# Substitutions in a minibinder against the predicted oxidoreductase YuxK

A tryptophan near the start of a helix, its broad ring lying close to a proline and a leucine, is the most distinctive residue of this largely hydrophobic site. The target is YuxK, a predicted thiol-disulfide oxidoreductase of the DCC family from Chloroflexota, possibly a single domain of it. Every structure and binding effect described here is computed, not measured.

Target sequence: MGEIVLIFDGWCGFCTRAARWIRRWDRRGRVRLVPCQRPGAPERYGLTRAQCEEAAWAITPDGQRHRGAAAVLAALDGALGWPGLLRLYAFPPIRWLVDGLYEQIAWHRGRLPGVRPYCEEHPEECGA

Starting binder sequence: DDDDEEEERRMMIILTYMMAEQFKRTADRFKRMAEEYDKDSDEAKLLRFMYRHFYAMHIILIKILIKLIKNQ

Modelled complex:
Amino acid sequence: MGEIVLIFDGWCGFCTRAARWIRRWDRRGRVRLVPCQRPGAPERYGLTRAQCEEAAWAITPDGQRHRGAAAVLAALDGALGWPGLLRLYAFPPIRWLVDGLYEQIAWHRGRLPGVRPYCEEHPEECGA
Amino acid sequence: DDDDEEEERRMMIILTYMMAEQFKRTADRFKRMAEEYDKDSDEAKLLRFMYRHFYAMHIILIKILIKLIKNQ
Repeated sequence: MGEIVLIFDGWCGFCTRAARWIRRWDRRGRVRLVPCQRPGAPERYGLTRAQCEEAAWAITPDGQRHRGAAAVLAALDGALGWPGLLRLYAFPPIRWLVDGLYEQIAWHRGRLPGVRPYCEEHPEECGA
Repeated sequence: DDDDEEEERRMMIILTYMMAEQFKRTADRFKRMAEEYDKDSDEAKLLRFMYRHFYAMHIILIKILIKLIKNQ
């Protein structure tokens, strides 16, 4: 399995916690974590700044872009070496569950327990 | 450290609650879909089966959630 790029909102504390979980689980280095605020990063992957601030995105080795819950499933496939969690997204009950969970988290992300935002800890990586 | 571990535990409790609610919402969606078919149709019977299954998963997650809260 090739490298999966996960683009996340670096000013979001919960998103930073999620990225830390992915990094901890990704023992084989298959997931590259990129903060949305890194200069030039959204454009490199065909995204706008607004798109990656609104939701997480993942770029799979085949070049396809996945948004939101699908991005999380792609990152989990890479980090944990699971065979095709992203393929389960094609089934409507699975899609409904993970999309619903993702949107509920995204709606409440400012109130969810988080950590110090990535861009606060690493301002140089976010254009500071 | 211990603060980070406690916050991760609290986050797992919140996420478990949110997931339980998504199973209930999905179950309710199957129930509503079944109401659009004749009640004795094969389609309605399948959709009510899916409703009961997803609702059972919701209940299981609620039981796990209660155990997580009590073990704090």

The binder has 72 residues. Its first helix runs from the target's Trp21 and Pro113, past Gln104, to Trp96 and Pro93, while its second helix brings the binder's Phe54 to that last patch. All substitutions are in the binder, and each mutant is made from, and compared with, the best design so far.

Mutant 1. At a quick pass, Gln22→Leu seems to hurt predicted binding. In the middle of the first helix, glutamine rests against the target's Gly100 and Leu101 and hydrogen-bonds to its Gln104. The leucine mutant cannot be placed reliably on the target, so its contacts are unknown. Leucine is branched and has no amide, which suggests that shape or polarity matters here. The starting design stays.

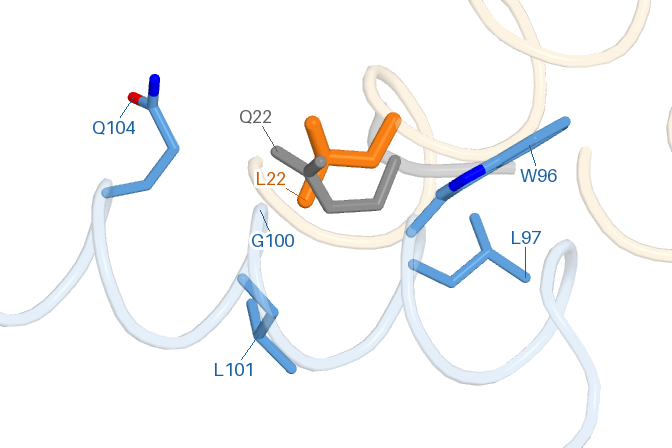
Gln22→Leu, with the old side chain in gray, the new one in orange and target residues Trp96, Leu97, Gly100, Leu101 and Gln104 in blue. Here and below, any dashes link polar atoms that lie close in one sampled model; the text follows the consensus of the predictions, so the two can differ.

Mutant 2. Predicted binding to the target after Arg25→Leu is, tentatively, unchanged. Although this position is on the first helix, neither arginine nor leucine keeps a lasting contact with the target. That may be why trading a positive charge for a hydrocarbon matters so little. The substitution is not kept.

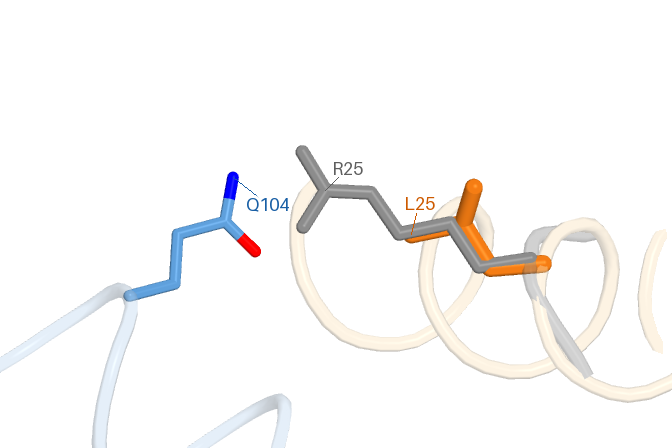
Arg25→Leu, shown with the target's Gln104.

Mutant 3. What Phe30→Leu does to modelled binding is strengthen it greatly. Leucine, late in the first helix, lies against the target's Pro93 and Trp96 just as phenylalanine does, and the binder's Thr26 gains contact with that proline. A plausible reading is that a smaller, more pliable hydrophobic group lets the helix settle better against these rigid rings. This mutant becomes the best design so far, and Leu30 is carried forward.

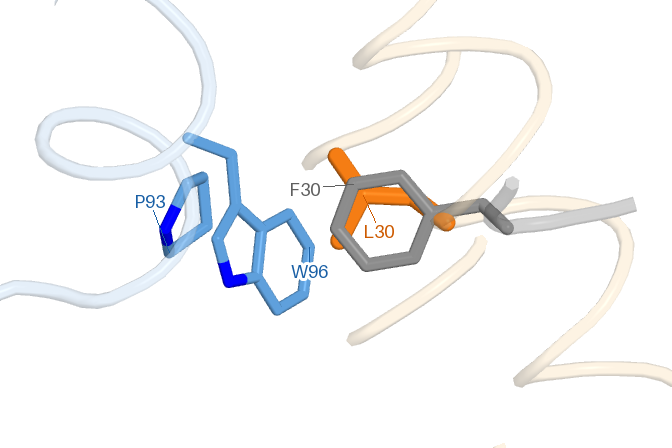
Phe30→Leu beside the target's Pro93 and Trp96.

Mutant 4. Taken on its own, Asn71→Met appears binding-neutral in the prediction. The position is at the far end of the second helix, where neither side chain engages the target. Elsewhere, the binder's Met12 loses contact with the target's Trp21, at no evident cost. Asn71 is retained.

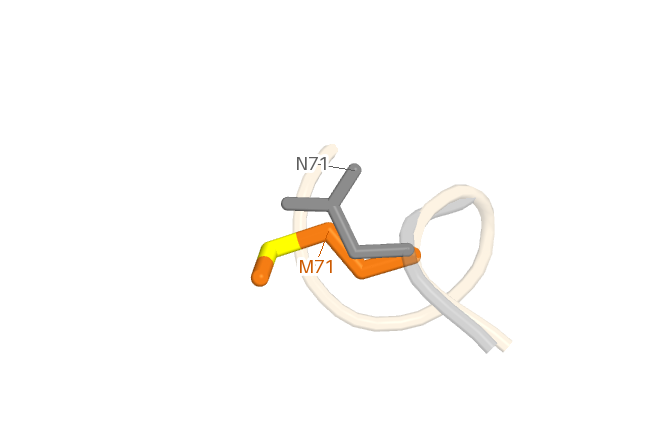
Asn71→Met, with no target residue near enough to be drawn.

Mutant 5. Our calculations indicate that Arg29→Ala strongly disfavors complex formation with the target. Arginine reaches from the first helix to lie against the target's Trp96, whereas the alanine mutant has no dependable modelled placement. Arginine can cover an indole ring with its long chain and flat, charged tip, and a methyl group probably cannot replace that. Arg29 stays.

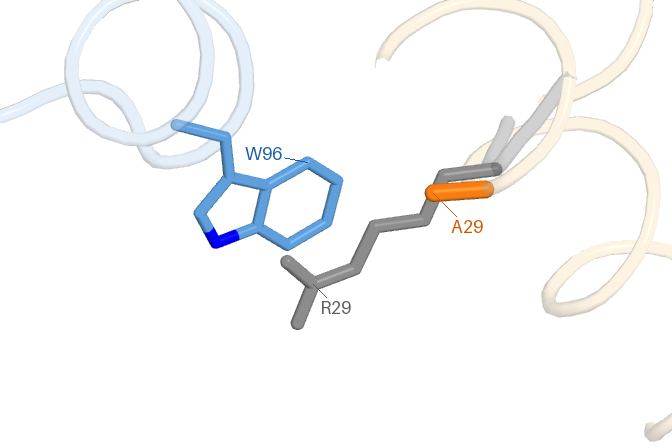
Arg29→Ala next to the target's Trp96.

Mutant 6. Relative to the best design so far, Thr26→Val seems to leave predicted complex formation unaffected. Threonine, on the first helix, touches the target's Pro93. Valine, with a methyl in place of the hydroxyl, also reaches the target's Trp96 and Leu97. Meanwhile that leucine gains the binder's Met19 but loses its Phe54, and the binder's Leu30 leaves the proline. The gains and losses may simply cancel, and Thr26 is kept.

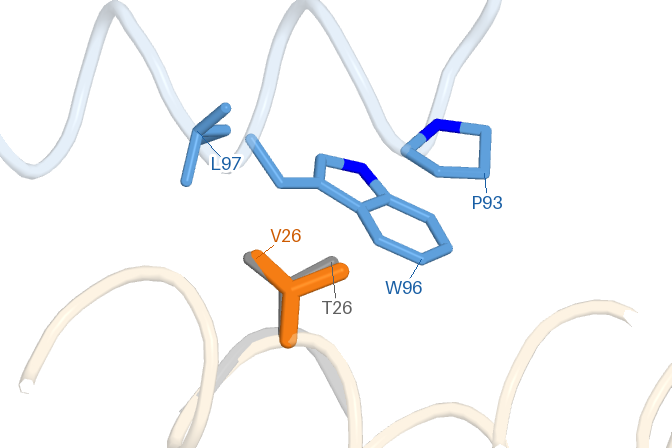
Thr26→Val among the target's Pro93, Trp96 and Leu97.

Mutant 7. On a quick look, Ile14→Trp seems to hurt computed binding. Isoleucine, on the first helix, fits against the target's loop residues Leu112 and Pro113. Tryptophan keeps the leucine but trades the proline for the target's Ile105 and His108. The binder's Glu8 also loses its hydrogen bond and packing with target Trp21, and the binder's Met18 leaves target His108. The bulky ring may win its place at its neighbors' expense. Ile14 stays.

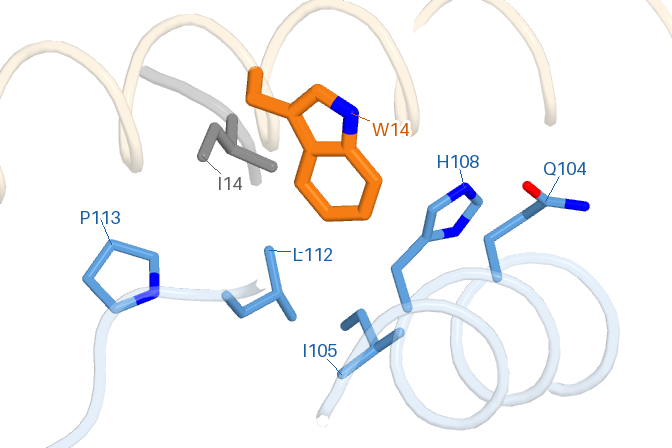
Ile14→Trp with the target's Gln104, Ile105, His108, Leu112 and Pro113.

Mutant 8. Binding to the target after Leu15→Asn is predicted to be sharply reduced. Leucine points from the first helix into a hydrophobic cluster formed by the target's Phe14, Trp21 and Ile105. With asparagine, no trustworthy arrangement of the complex emerges. The side chains are similar in shape, so the likely problem is burying a polar amide among groups that cannot replace its hydrogen bonds to water. Leu15 is retained.

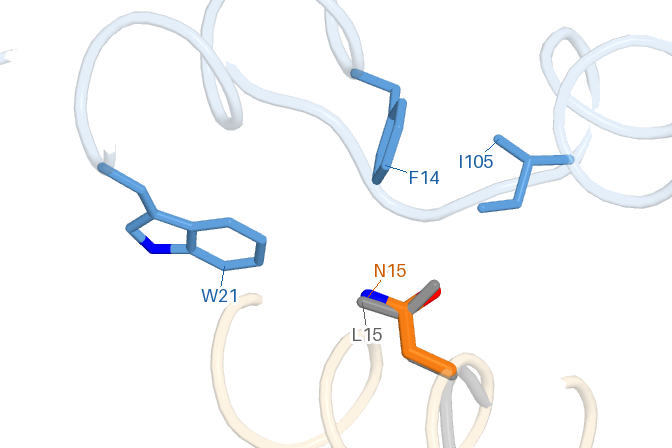
Leu15→Asn, laid onto the earlier design's pose, with the target's Phe14, Trp21 and Ile105.

Mutant 9. What Gln22→Asp does to predicted binding is weaken it severely. In the best design so far, glutamine lies over the target's Gly100 and Leu101, while the aspartate mutant's position on the target is uncertain. Aspartate is shorter and would bring a negative charge to a nonpolar surface. Since leucine also fares worse here, the position seems to suit glutamine's combination of reach and uncharged polarity. Gln22 stays.

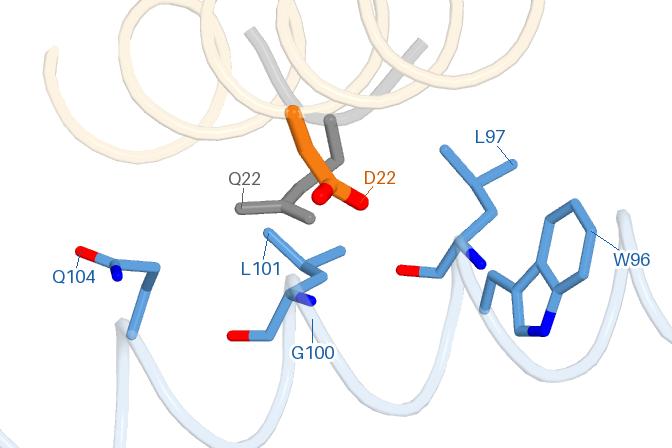
Gln22→Asp with the target's Trp96, Leu97, Gly100, Leu101 and Gln104.

Mutant 10. Taken on its own, Glu8→Gly appears to disfavor modelled binding. Early in the first helix, glutamate rests on and hydrogen-bonds to the target's Trp21, and forms a salt bridge with its Arg24. Glycine only grazes the target's Arg17. The binder's Met11 and Met12 also lose target Leu112 and Trp21, respectively. Removing the polar anchor probably loosens this end, and glycine's flexibility may add to that. Glu8 is kept.

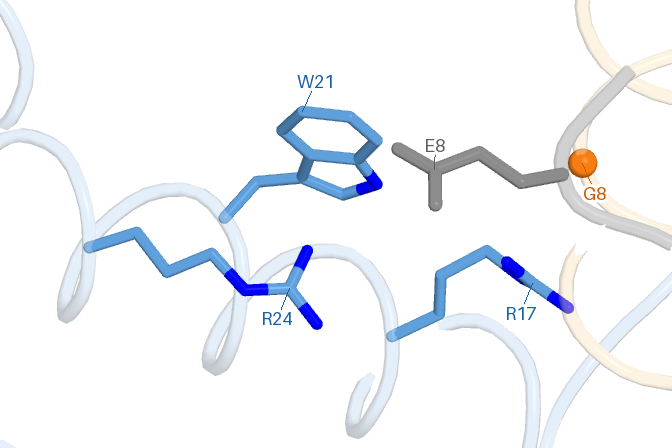
Glu8→Gly near the target's Arg17, Trp21 and Arg24.

Mutant 11. Our calculations indicate that Met19→Val is roughly neutral toward complex formation. Both side chains reach from the first helix to the target's Leu101. A short, branched hydrophobic group apparently serves about as well as a long, flexible one for this contact. With no clear gain, Met19 remains.

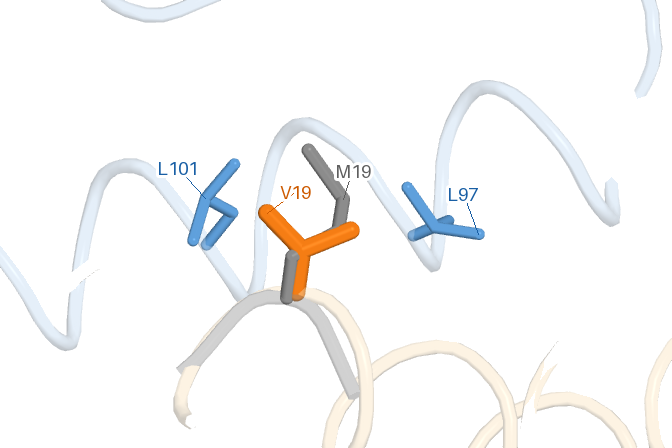
Met19→Val beside the target's Leu97 and Leu101.

Mutant 12. Relative to the best design so far, Arg29→Val is predicted to disfavor complex formation strongly. Valine still touches the target's Trp96, as arginine does, so contact alone does not explain the result. Taken together with alanine, it suggests that a short nonpolar group lacks the reach or charge that suits this ring. Arg29 is retained.

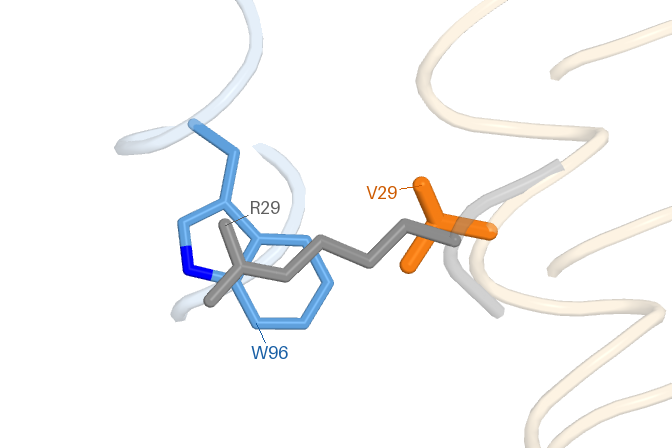
Arg29→Val, shown with the target's Trp96.

Mutant 13. At a quick pass, Phe54→Gly seems to hurt predicted binding badly. Phenylalanine extends from the second helix onto the target's Pro93, Ile94 and Leu97. Without it, the modelled binder finds no convincing seat. Glycine removes the whole hydrophobic side chain and may also destabilize the helix, and this mutant cannot separate those effects. Phe54 stays.

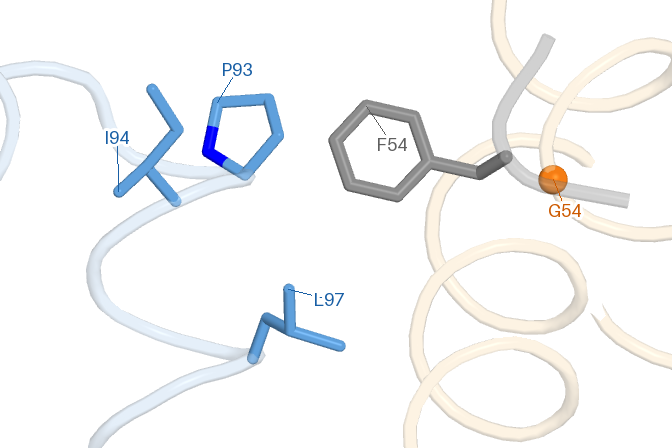
Phe54→Gly with the target's Pro93, Ile94 and Leu97.

Mutant 14. Computed binding after Arg25→Leu, now tried with Leu30 in place, is again about unchanged. As before, neither side chain holds a consistent contact with the target. The agreement between the two backgrounds suggests that the interface does not depend on this arginine, unlike the binder's Arg29 one turn along. The substitution is not carried forward.

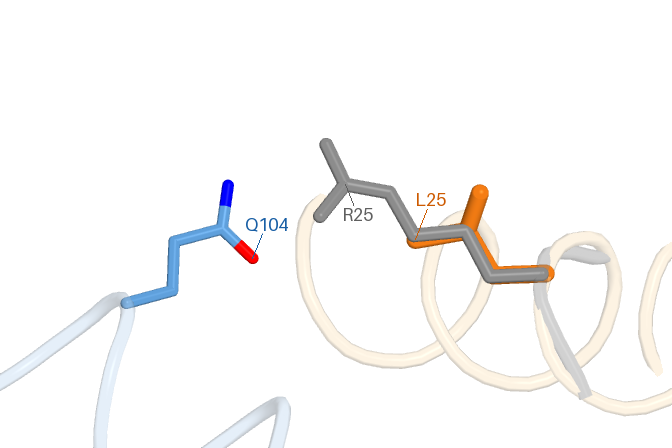
Arg25→Leu, with the target's Gln104 drawn nearby.

Mutant 15. What Arg29→Ile does to expected binding is weaken it. Isoleucine keeps the contact with the target's Trp96, and the loss is milder than with alanine or valine. Its extra carbon may cover more of the ring, which would fit a preference for longer side chains. All of these replacements also remove the positive charge, so a cation–π attraction remains a possible part of arginine's advantage. Arg29 stays.

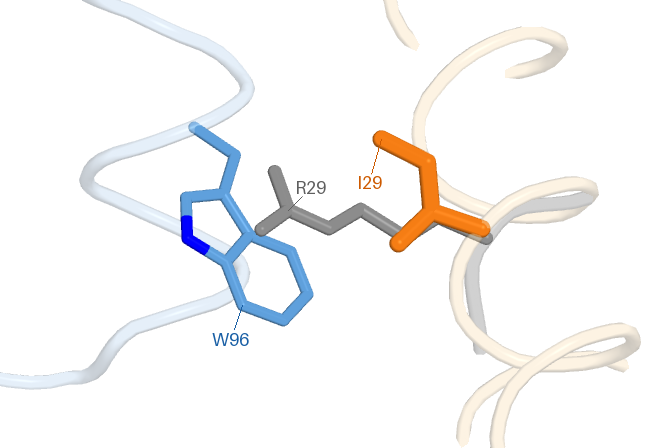
Arg29→Ile beside the target's Trp96.

Mutant 16. Taken on its own, Phe23→His appears neutral for predicted binding. Either ring, projecting from the first helix, meets the target's Leu97, although with histidine the binder's Met18 loses touch with target His108. A smaller, more polar ring seems adequate for this contact. It offers no clear advantage, so Phe23 is kept.

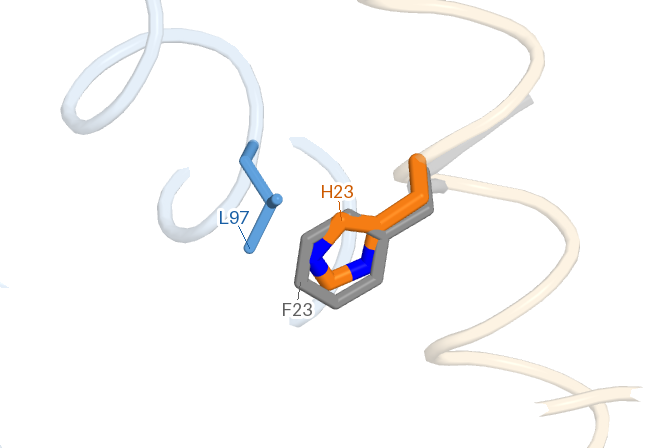
Phe23→His next to the target's Leu97.

Mutant 17. Our calculations indicate that Glu8→Pro disfavors complex formation with the target. Proline makes no lasting contact, giving up the salt bridge to target Arg24 and the hydrogen bond and packing with target Trp21. The binder's Met12 and Leu15 also leave that tryptophan, and its Met11 leaves target Leu112. As with glycine, losing the carboxylate is a likely cause, though both replacements are also poor helix formers. Glu8 remains.

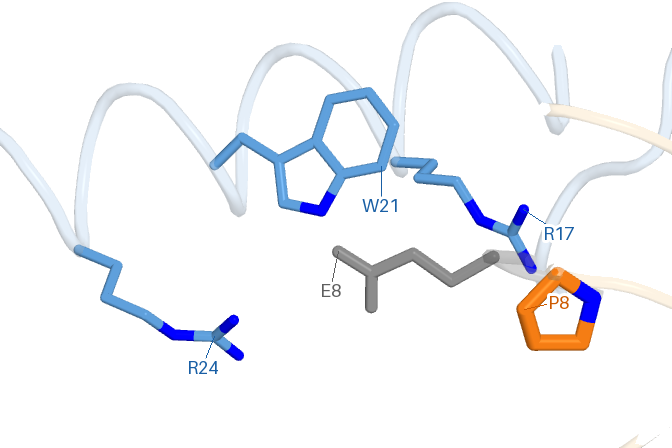
Glu8→Pro with the target's Arg17, Trp21 and Arg24.

Mutant 18. Relative to the best design so far, Met12→Ile seems to favor complex formation in the prediction. Methionine, on the first helix, leans on the target's Trp21, whereas isoleucine has no persistent contact with the target. The contacts therefore do not explain the gain. Ile12 is carried forward alongside Leu30.

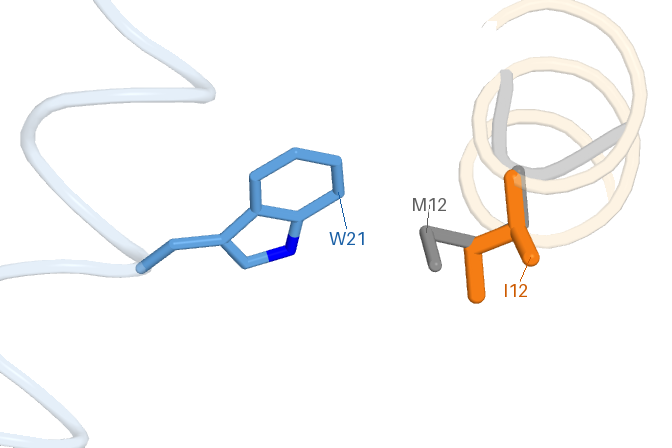
Met12→Ile, shown with the target's Trp21.

The best design overall is Met12→Ile + Phe30→Leu. It is predicted to bind far better than the starting design, and its interface is modelled with confidence.

Final binder sequence: DDDDEEEERRMIIILTYMMAEQFKRTADRLKRMAEEYDKDSDEAKLLRFMYRHFYAMHIILIKILIKLIKNQ

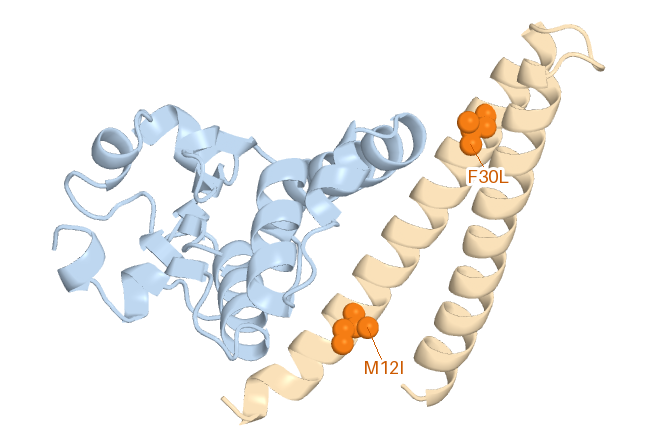
The whole final complex, with the target in pale blue, the binder in pale orange and the side chains from Met12→Ile + Phe30→Leu as orange spheres.

Against this target, the predictions favor a long helix with a hydrophobic face and a few well-placed polar groups. Around the target's Pro93, Trp96 and Leu97, they favor leucine over phenylalanine at binder position 30, arginine at 29 and a large hydrophobic group such as phenylalanine at 54. In the middle, they favor glutamine at binder position 22, which in the final design covers the target's Gly100 and Leu101 and hydrogen-bonds to its Gln104. Around the target's Trp21, Arg24 and Pro113, they favor glutamate at binder position 8, leucine at 15 and isoleucine over tryptophan at 14. Isoleucine is also preferred to methionine at 12, for reasons that remain unclear.

The predictions argue against shorter nonpolar side chains at binder position 29, leucine or aspartate at 22, a polar amide at 15, glycine at 54, and glycine or proline at 8. Binder positions 19, 23, 25, 26 and 71 tolerate the replacements tried, but gain nothing clear from them.